Point mutations in a minibinder against TusA

The target is the sulfur carrier protein TusA from Pseudomonas syringae pv. tomato: MSEPIESLTVDAVLDATGLFCPEPVMMLHQKVRDLPPSGLLKVIATDPSTCRDIPKFCVFLGHELVAEQAEESTFLYWIRKKSD

The starting design is a 65-residue minibinder: SSVPRELVEFLRELVRLAPHRHEVMIDFIREILDNLRRKYSPAELREAERELERILRDVERRAAQ

Predicted starting complex, target first:
């Protein structure tokens, strides 16, 4: 059973609203670098290109995209930093 | 083999779109190079690593201007 998104405890939030590609991914990289191993980051974005780019970021860097959600013009991503 | 090529194309696009974020981009490309070297065999890396090093040098050159 997957956990409800609302019950996830996040270690940090990245507010990327109003930013466009590639700024959300650049800020995401910097924010994830500062997380503890296995830390959970919530990302809030408004650029629809993040739907393509953030999953790719997770694959390329070895992080886990735990959940994603789209509500009208807002996109939410929950990313768990790799444990290494 | 397609993952390393997709990664190179992804980074080329990011560099093109953020020409003024030099330091962040340099750090990002270096982290990616490190991950590639751990994840893929030398045969899979050969061309992608060369292309990423070329991209990195280009960003470093822009940062010096």
């Amino acid at each position: 059973m997957s956990e409800p998104i609302e019950s996830l405890t996040v270690d940090a939030v990245l507010d990327a609203t109003g930013l466009f590609c590639p700024e959300p991914v650049m800020m995401l990289h910097q924010k994830v670098r500062d997380l503890p191993p296995s830390g959970l980051l919530k990302v809030i974005a408004t650029d629809p290109s993040t739907c393509r780019d953030i999953p790719k970021f997770c694959v390329f860097l070895g992080h886990e995209l735990v959940a994603e959600q789209a509500e009208e013009s807002t996109f939410l991503y929950w990313i768990r930093k790799k444990s290494d | 083999s397609s993952v390393p090529r997709e990664l190179v194309e992804f980074l080329r696009e990011l560099v093109r779109l953020a020409p003024h974020r030099h330091e962040v981009m340099i750090d990002f490309i270096r982290e990616i190079l490190d991950n590639l070297r751990r994840k893929y065999s030398p045969a899979e890396l050969r061309e992608a690593e060369r292309e990423l090093e070329r991209i990195l040098r280009d960003v470093e050159r822009r940062a010096a201007q």

The site on TusA is mostly helical. Its Pro22, Val25, Met26, Phe57, Phe60 and Leu61 offer nonpolar surface, alongside polar and charged residues such as Glu23, His29, Gln30, Arg33, Lys56 and Lys82. The binder meets it with helix 1, helix 2 and the loop between them. All structures and binding effects here are computed, with none measured in the lab. Each variant is compared with its parent, meaning the best design up to that point.

1. Should the binder carry M25V, its predicted affinity falls sharply. In the parent, Met25 on helix 2 lies against the target's Met26, whereas the valine variant cannot be placed reliably on TusA. A short, beta-branched side chain may lack the reach and flexibility to make this nonpolar contact. Met25 stays.

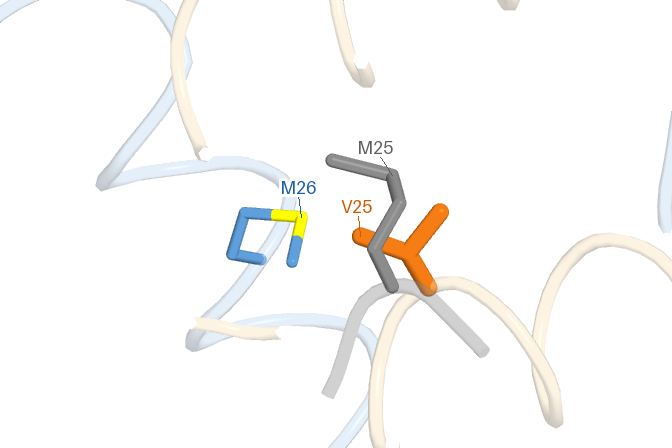
M25V beside target Met26, with the old side chain in gray, the new one in orange and the target residue in blue. Throughout, dashed lines are the polar contacts of just the one model drawn; the text goes by what most predictions agree on, which may be fewer bonds.

2. With F28I, the modelled affinity for the target rises. Phe28 on helix 2 touches TusA's Val25, Met26, His29, Phe57 and Leu61, of which isoleucine keeps only Met26 and His29. Elsewhere, binder Glu6 gains a salt bridge to target Lys56 and binder Ile32 reaches target Phe60, while binder Val3 and Glu31 lose their packing against target Phe60 and His29, respectively. Removing the bulky ring perhaps lets the helices settle more comfortably. This variant becomes the parent.

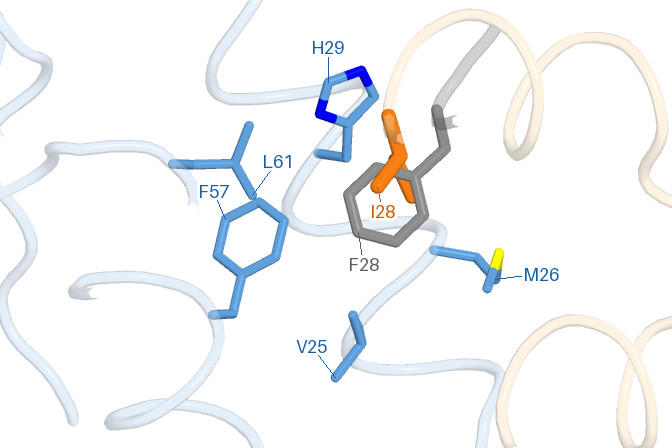
F28I with target Val25, Met26, His29, Phe57 and Leu61.

3. Binding-wise, the V3Y variant is predicted to be about unchanged. Val3 on helix 1 only grazes the target's Phe60, and tyrosine makes fuller contact with that ring. However, binder Glu6 loses its salt bridge to target Lys56, and binder Asn35 loses a hydrogen bond to the backbone of target Phe60. The gain and losses may cancel, and the parent keeps valine.

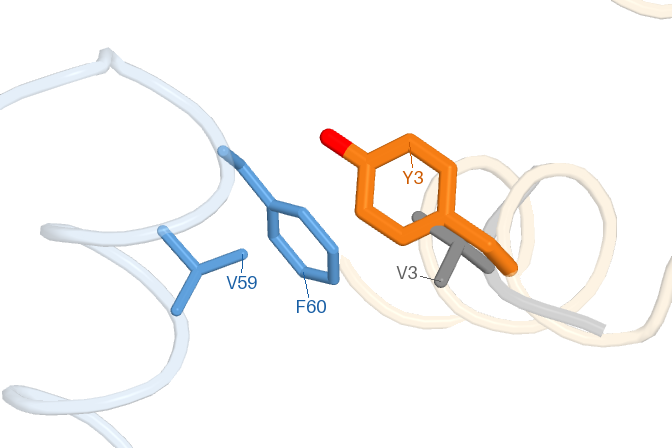
V3Y with target Val59 and Phe60.

4. For M25R, the predicted direction of binding is steeply downward. Methionine's contact with target Met26 gives way to a complex too uncertain to interpret. Arginine has the length that valine lacks but ends in a charge, so the two results suggest that this position needs both reach and nonpolar character. The mutation is dropped.

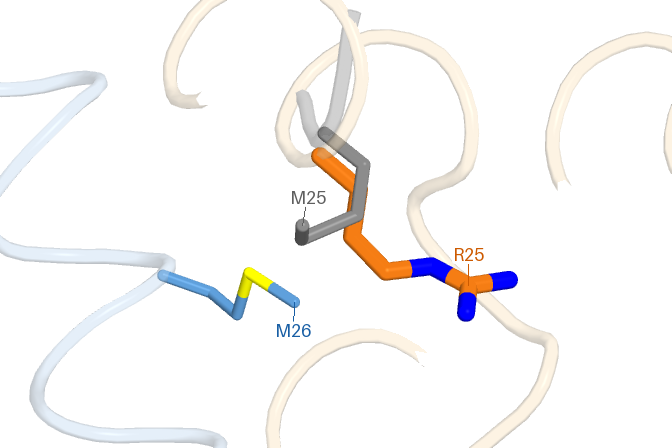
M25R with target Met26.

5. Looking at E31K, the predicted call is much weaker binding. Glu31 on helix 2 rests against TusA's Leu61 and Lys82 and forms a salt bridge with the latter. The variant has no dependable binding geometry, so the cause has to be inferred: reversing the charge would replace attraction to that target lysine with repulsion. Glu31 is retained.

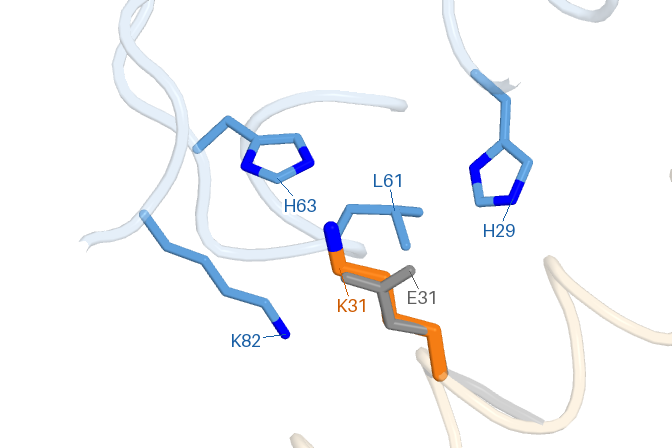
E31K laid onto the parent's pose, with target His29, Leu61, His63 and Lys82.

6. The complex bearing R38K is expected to be about as tight as the parent's. Arg38 on helix 2 sits near another positive charge, the target's Lys82, while the replacement lysine forms a salt bridge with target Asp84. That looks favorable, but Asp84 is the last residue of the chain, and pairing with a potentially mobile end may be worth little. The parent stands.

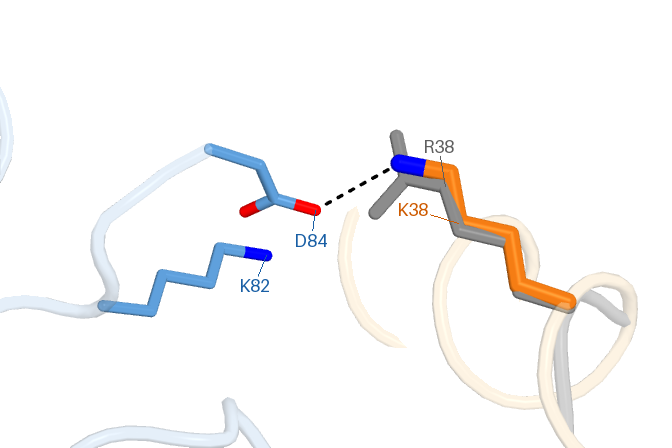
R38K with target Lys82 and Asp84.

7. Should the binder carry E6L, its computed affinity drops a long way. Glu6 on helix 1 pairs with target Lys56 and leans on target Phe60, and with leucine the model finds no convincing placement for the binder. Lost charge pairing may contribute, but the same salt bridge disappears in V3Y at no overall cost, so it hardly explains a drop this large. Glutamate stays.

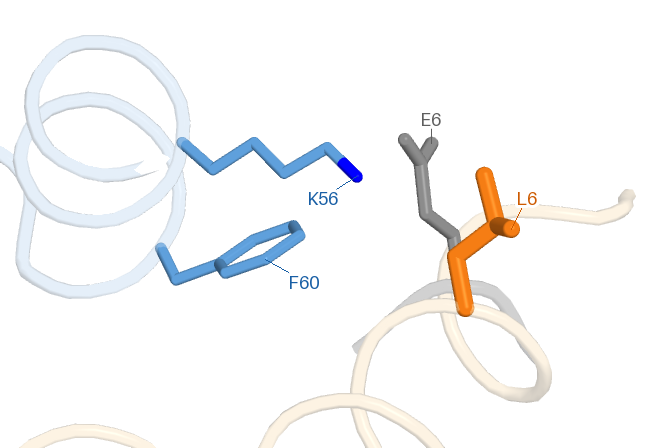
E6L laid onto the parent's pose, with target Lys56 and Phe60.

8. With R21T, predicted affinity falls. From the binder's loop, Arg21 makes a salt bridge to TusA's Glu23 and a hydrogen bond to its Gln30. Threonine makes neither and only brushes target Met26. Besides removing those contacts, the mutation puts a branched side chain next to the loop backbone, and this variant alone cannot separate the two effects. It is not kept.

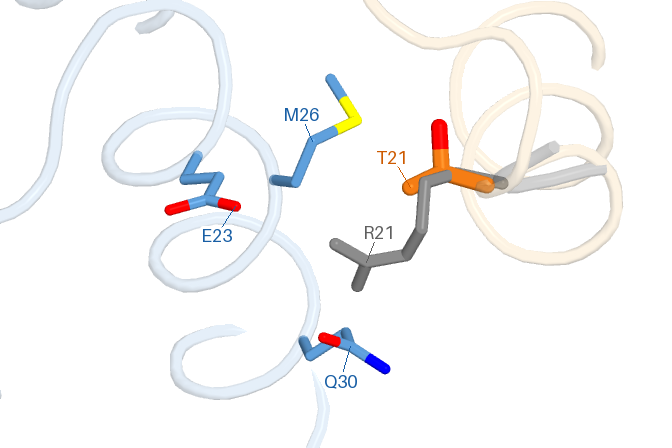
R21T with target Glu23, Met26 and Gln30.

9. In modelled binding, the R21G variant is roughly level with the parent. Glycine gives up the same polar contacts as threonine and scarcely meets target Met26. Binder Leu17 gains contact with target Cys21, while binder Glu6 loses its bridge to target Lys56. Losing arginine's contacts is therefore not enough to explain R21T. Glycine may allow a compensating loop adjustment that threonine does not. With no net gain, Arg21 remains.

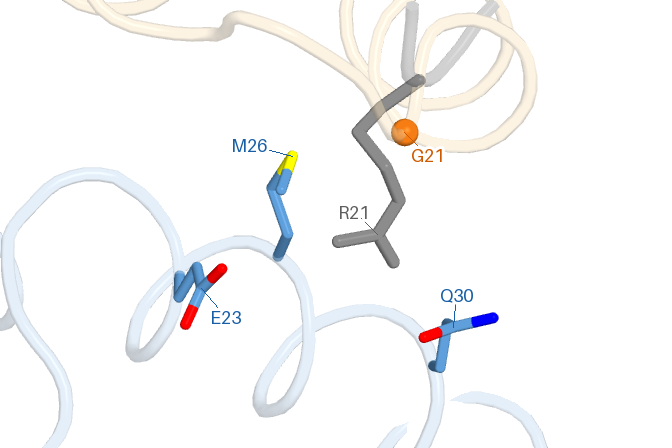
R21G with target Glu23, Met26 and Gln30.

10. For D27S, predicted binding moves upward. Asp27 on helix 2 lies against target His29 and forms a salt bridge with target Arg33. Serine trades these for a hydrogen bond to His29. A small, neutral hydroxyl plausibly fits beside the histidine at a lower cost in shed water than a carboxylate does. D27S joins F28I in the parent.

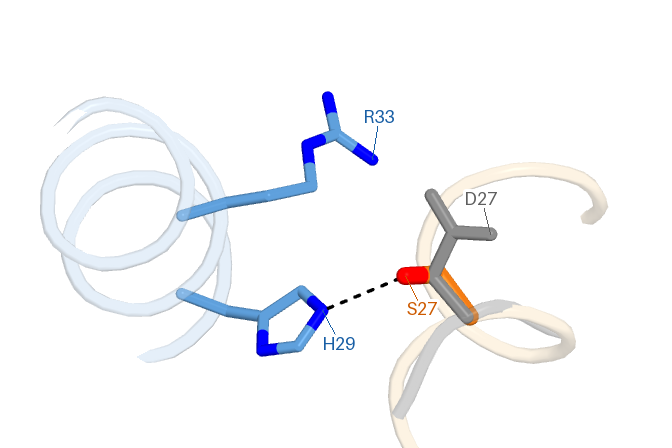
D27S with target His29 and Arg33.

11. The prediction for L17F is reduced binding. Leu17 in the binder's loop sits against the target's Pro22, and so does phenylalanine. Binder Glu13 gains a salt bridge to target Arg52 but also approaches the like-charged target Asp53, and binder Asn35 gains a hydrogen bond to the backbone of target Leu61. These mixed changes give no clear cause, though the rigid ring may fit the proline less well. Leucine is kept.

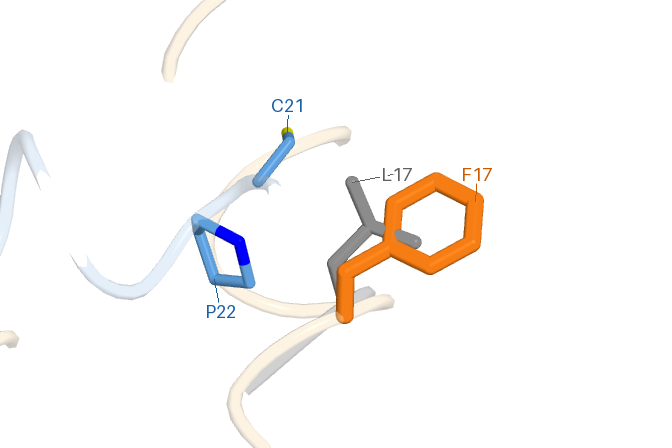
L17F with target Cys21 and Pro22.

12. The complex bearing S27R is predicted to be far looser than the parent's. Serine's hydrogen bond to target His29 goes, and arginine brings a positive charge close to target Arg33. Binder Glu31 picks up a hydrogen bond to that histidine, but binder Phe10, Leu14 and Arg21 lose contact with target Phe57, Met26 and Gln30, respectively. Repulsion and bulk seem to disturb the interface well beyond the mutated site. Ser27 stays.

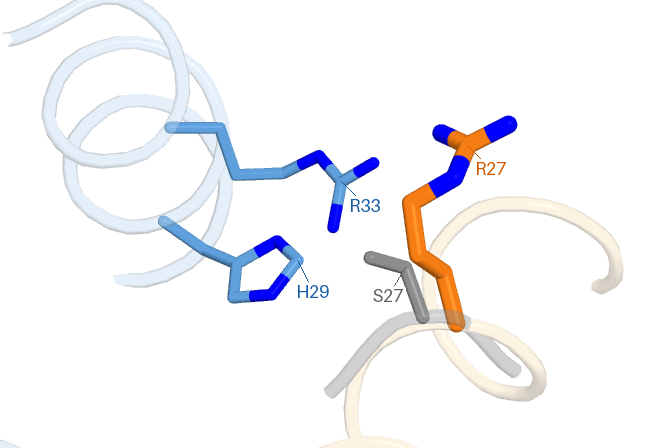
S27R with target His29 and Arg33.

13. Should the binder carry L17I, its affinity is expected to fall. Isoleucine still meets target Pro22, but Phe10 on binder helix 1 loses its contact with target Phe57. Since leucine and isoleucine are the same size, shape is the likelier issue: branching nearer the backbone may shift the loop and the neighboring helix. The mutation is set aside.

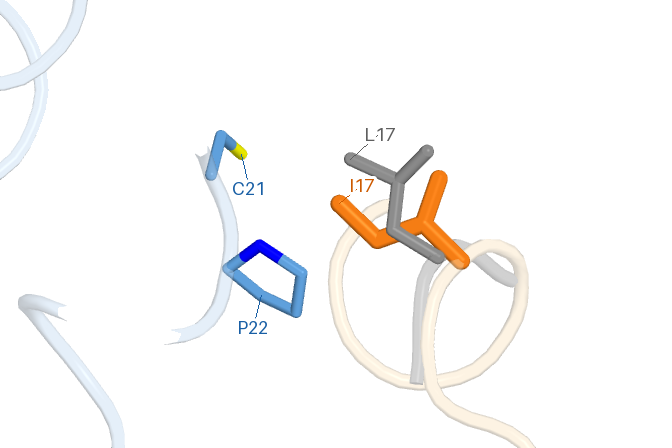
L17I with target Cys21 and Pro22.

14. With L17W, computed affinity declines. Tryptophan preserves the contact with target Pro22, and binder Ala18 now touches that proline too, so the contacts do not account for the loss. Taken with phenylalanine and isoleucine, the result suggests that leucine's particular shape suits this spot better than added hydrophobic area does. Leu17 stays in the parent.

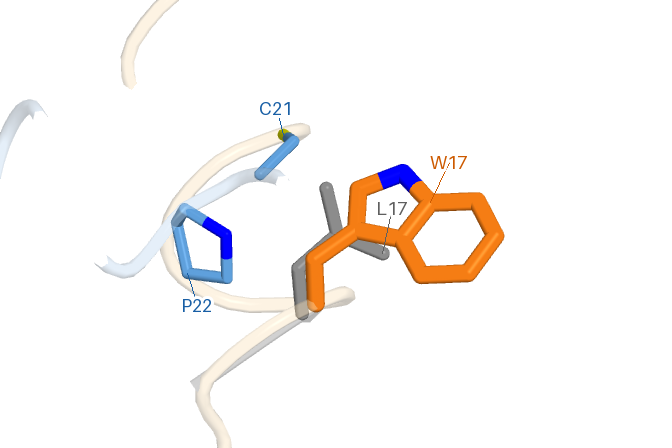
L17W with target Cys21 and Pro22.

15. Binding-wise, the L7A variant is predicted to be greatly improved. Both leucine and alanine at this helix 1 position touch the target's Phe60, but with alanine, binder Val3 and Glu6 also close onto that ring. Binder Glu31 gains a salt bridge to target Arg33, while binder Arg21 loses its hydrogen bond to target Gln30. Leucine may act as a spacer, with the smaller methyl group letting more of the helix gather around Phe60. L7A is carried forward with F28I/D27S.

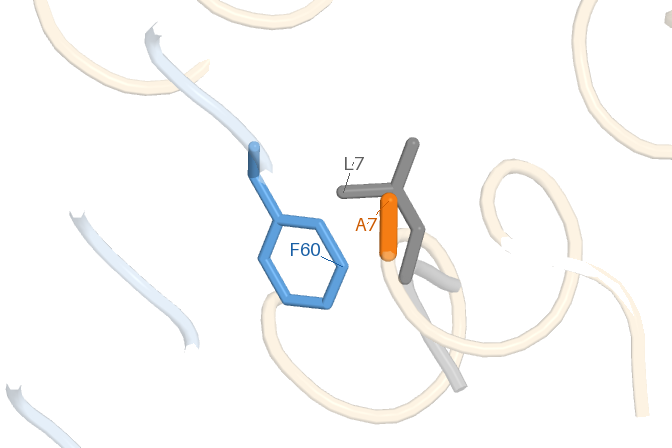
L7A with target Phe60.

16. For I32L, predicted binding shows no real movement. Either side chain at this helix 2 position lies against TusA's Phe60 and Leu61, although binder Leu14 loses contact with target Val25 in the variant. This nonpolar patch appears to accept both isomers, in contrast to the preference at binder position 17. The parent keeps Ile32.

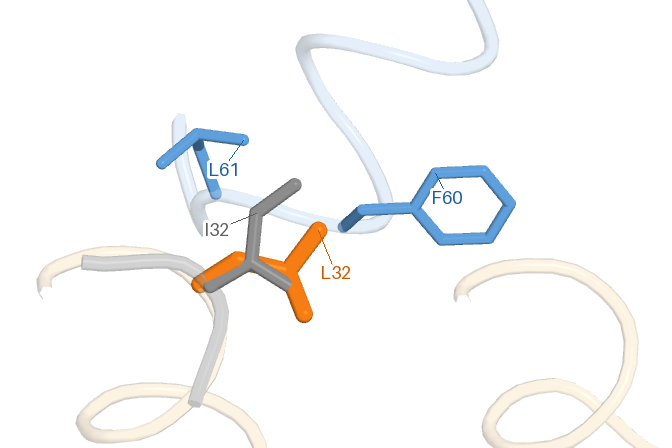
I32L with target Phe60 and Leu61.

17. Looking at N35H, the predicted call is little or no effect on binding. Asn35 on helix 2 hydrogen-bonds to the backbone of target Phe60 and touches target Leu61. Histidine drops the hydrogen bond and spreads across TusA's Phe60, Leu61 and Gly62, while binder Val3 reaches target Val59. Broader packing may simply offset the lost polar interaction. Asn35 is retained.

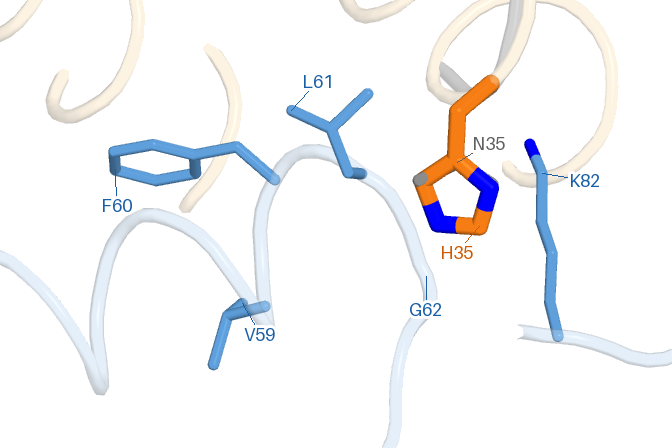
N35H with target Val59, Phe60, Leu61, Gly62 and Lys82.

18. The complex bearing E31D is modelled as about as tight as the parent's. In this parent, Glu31 rests on target His29 and pairs with target Arg33. Aspartate keeps both interactions and adds a hydrogen bond to the histidine. Target Met26 loses binder Met25 but gains binder Ala18 and Ile28, and binder Val3 meets target Val59. Read alongside E31K, this suggests that charge matters more than length here. The mutation is not adopted.

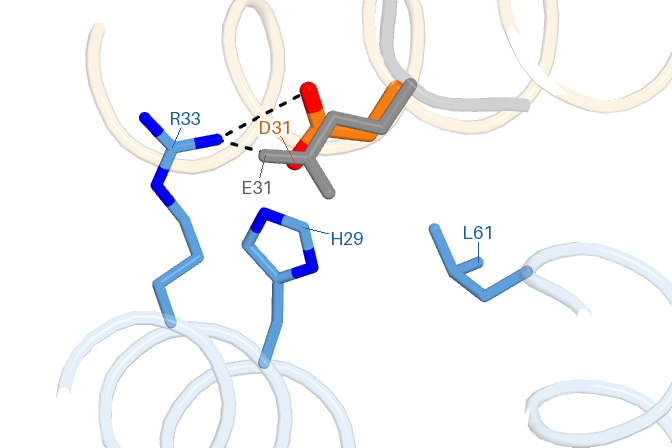
E31D with target His29, Arg33 and Leu61.

The best design overall is L7A/D27S/F28I, predicted to bind far better than the start: SSVPREAVEFLRELVRLAPHRHEVMISIIREILDNLRRKYSPAELREAERELERILRDVERRAAQ

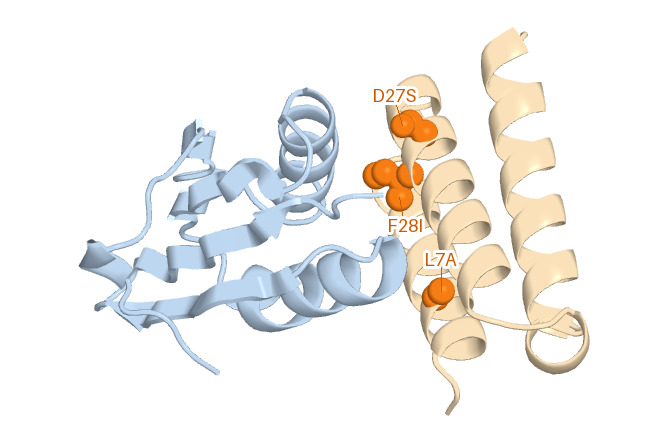
The final complex, with TusA in pale blue, the binder in pale orange and the side chains changed by L7A/D27S/F28I as orange spheres.

The predictions favor a binder that covers TusA's nonpolar surface without crowding it. Around target Phe60, that means a small Ala7 accompanied by binder Val3, Glu6, Phe10 and either isoleucine or leucine at 32. Near target His29, they prefer isoleucine to phenylalanine at binder position 28, and a small hydrogen-bonding serine at 27, which also bonds to target Arg33 in the final model. They favor keeping the binder's flexible Met25 by target Met26, its Leu17 on target Pro22, and an acidic side chain at 31 near the target's positive charges.

Binder positions 3, 35 and 38 tolerate the replacements tried, and 21 accepts glycine but fares worse with threonine. The largest predicted penalties come from a positive charge at 27 or 31, valine or arginine at 25, and leucine at 6. Aromatic or beta-branched residues at 17 are also disfavored. Extra contacts alone are a poor guide on this surface, since each predicted gain comes from making a side chain smaller.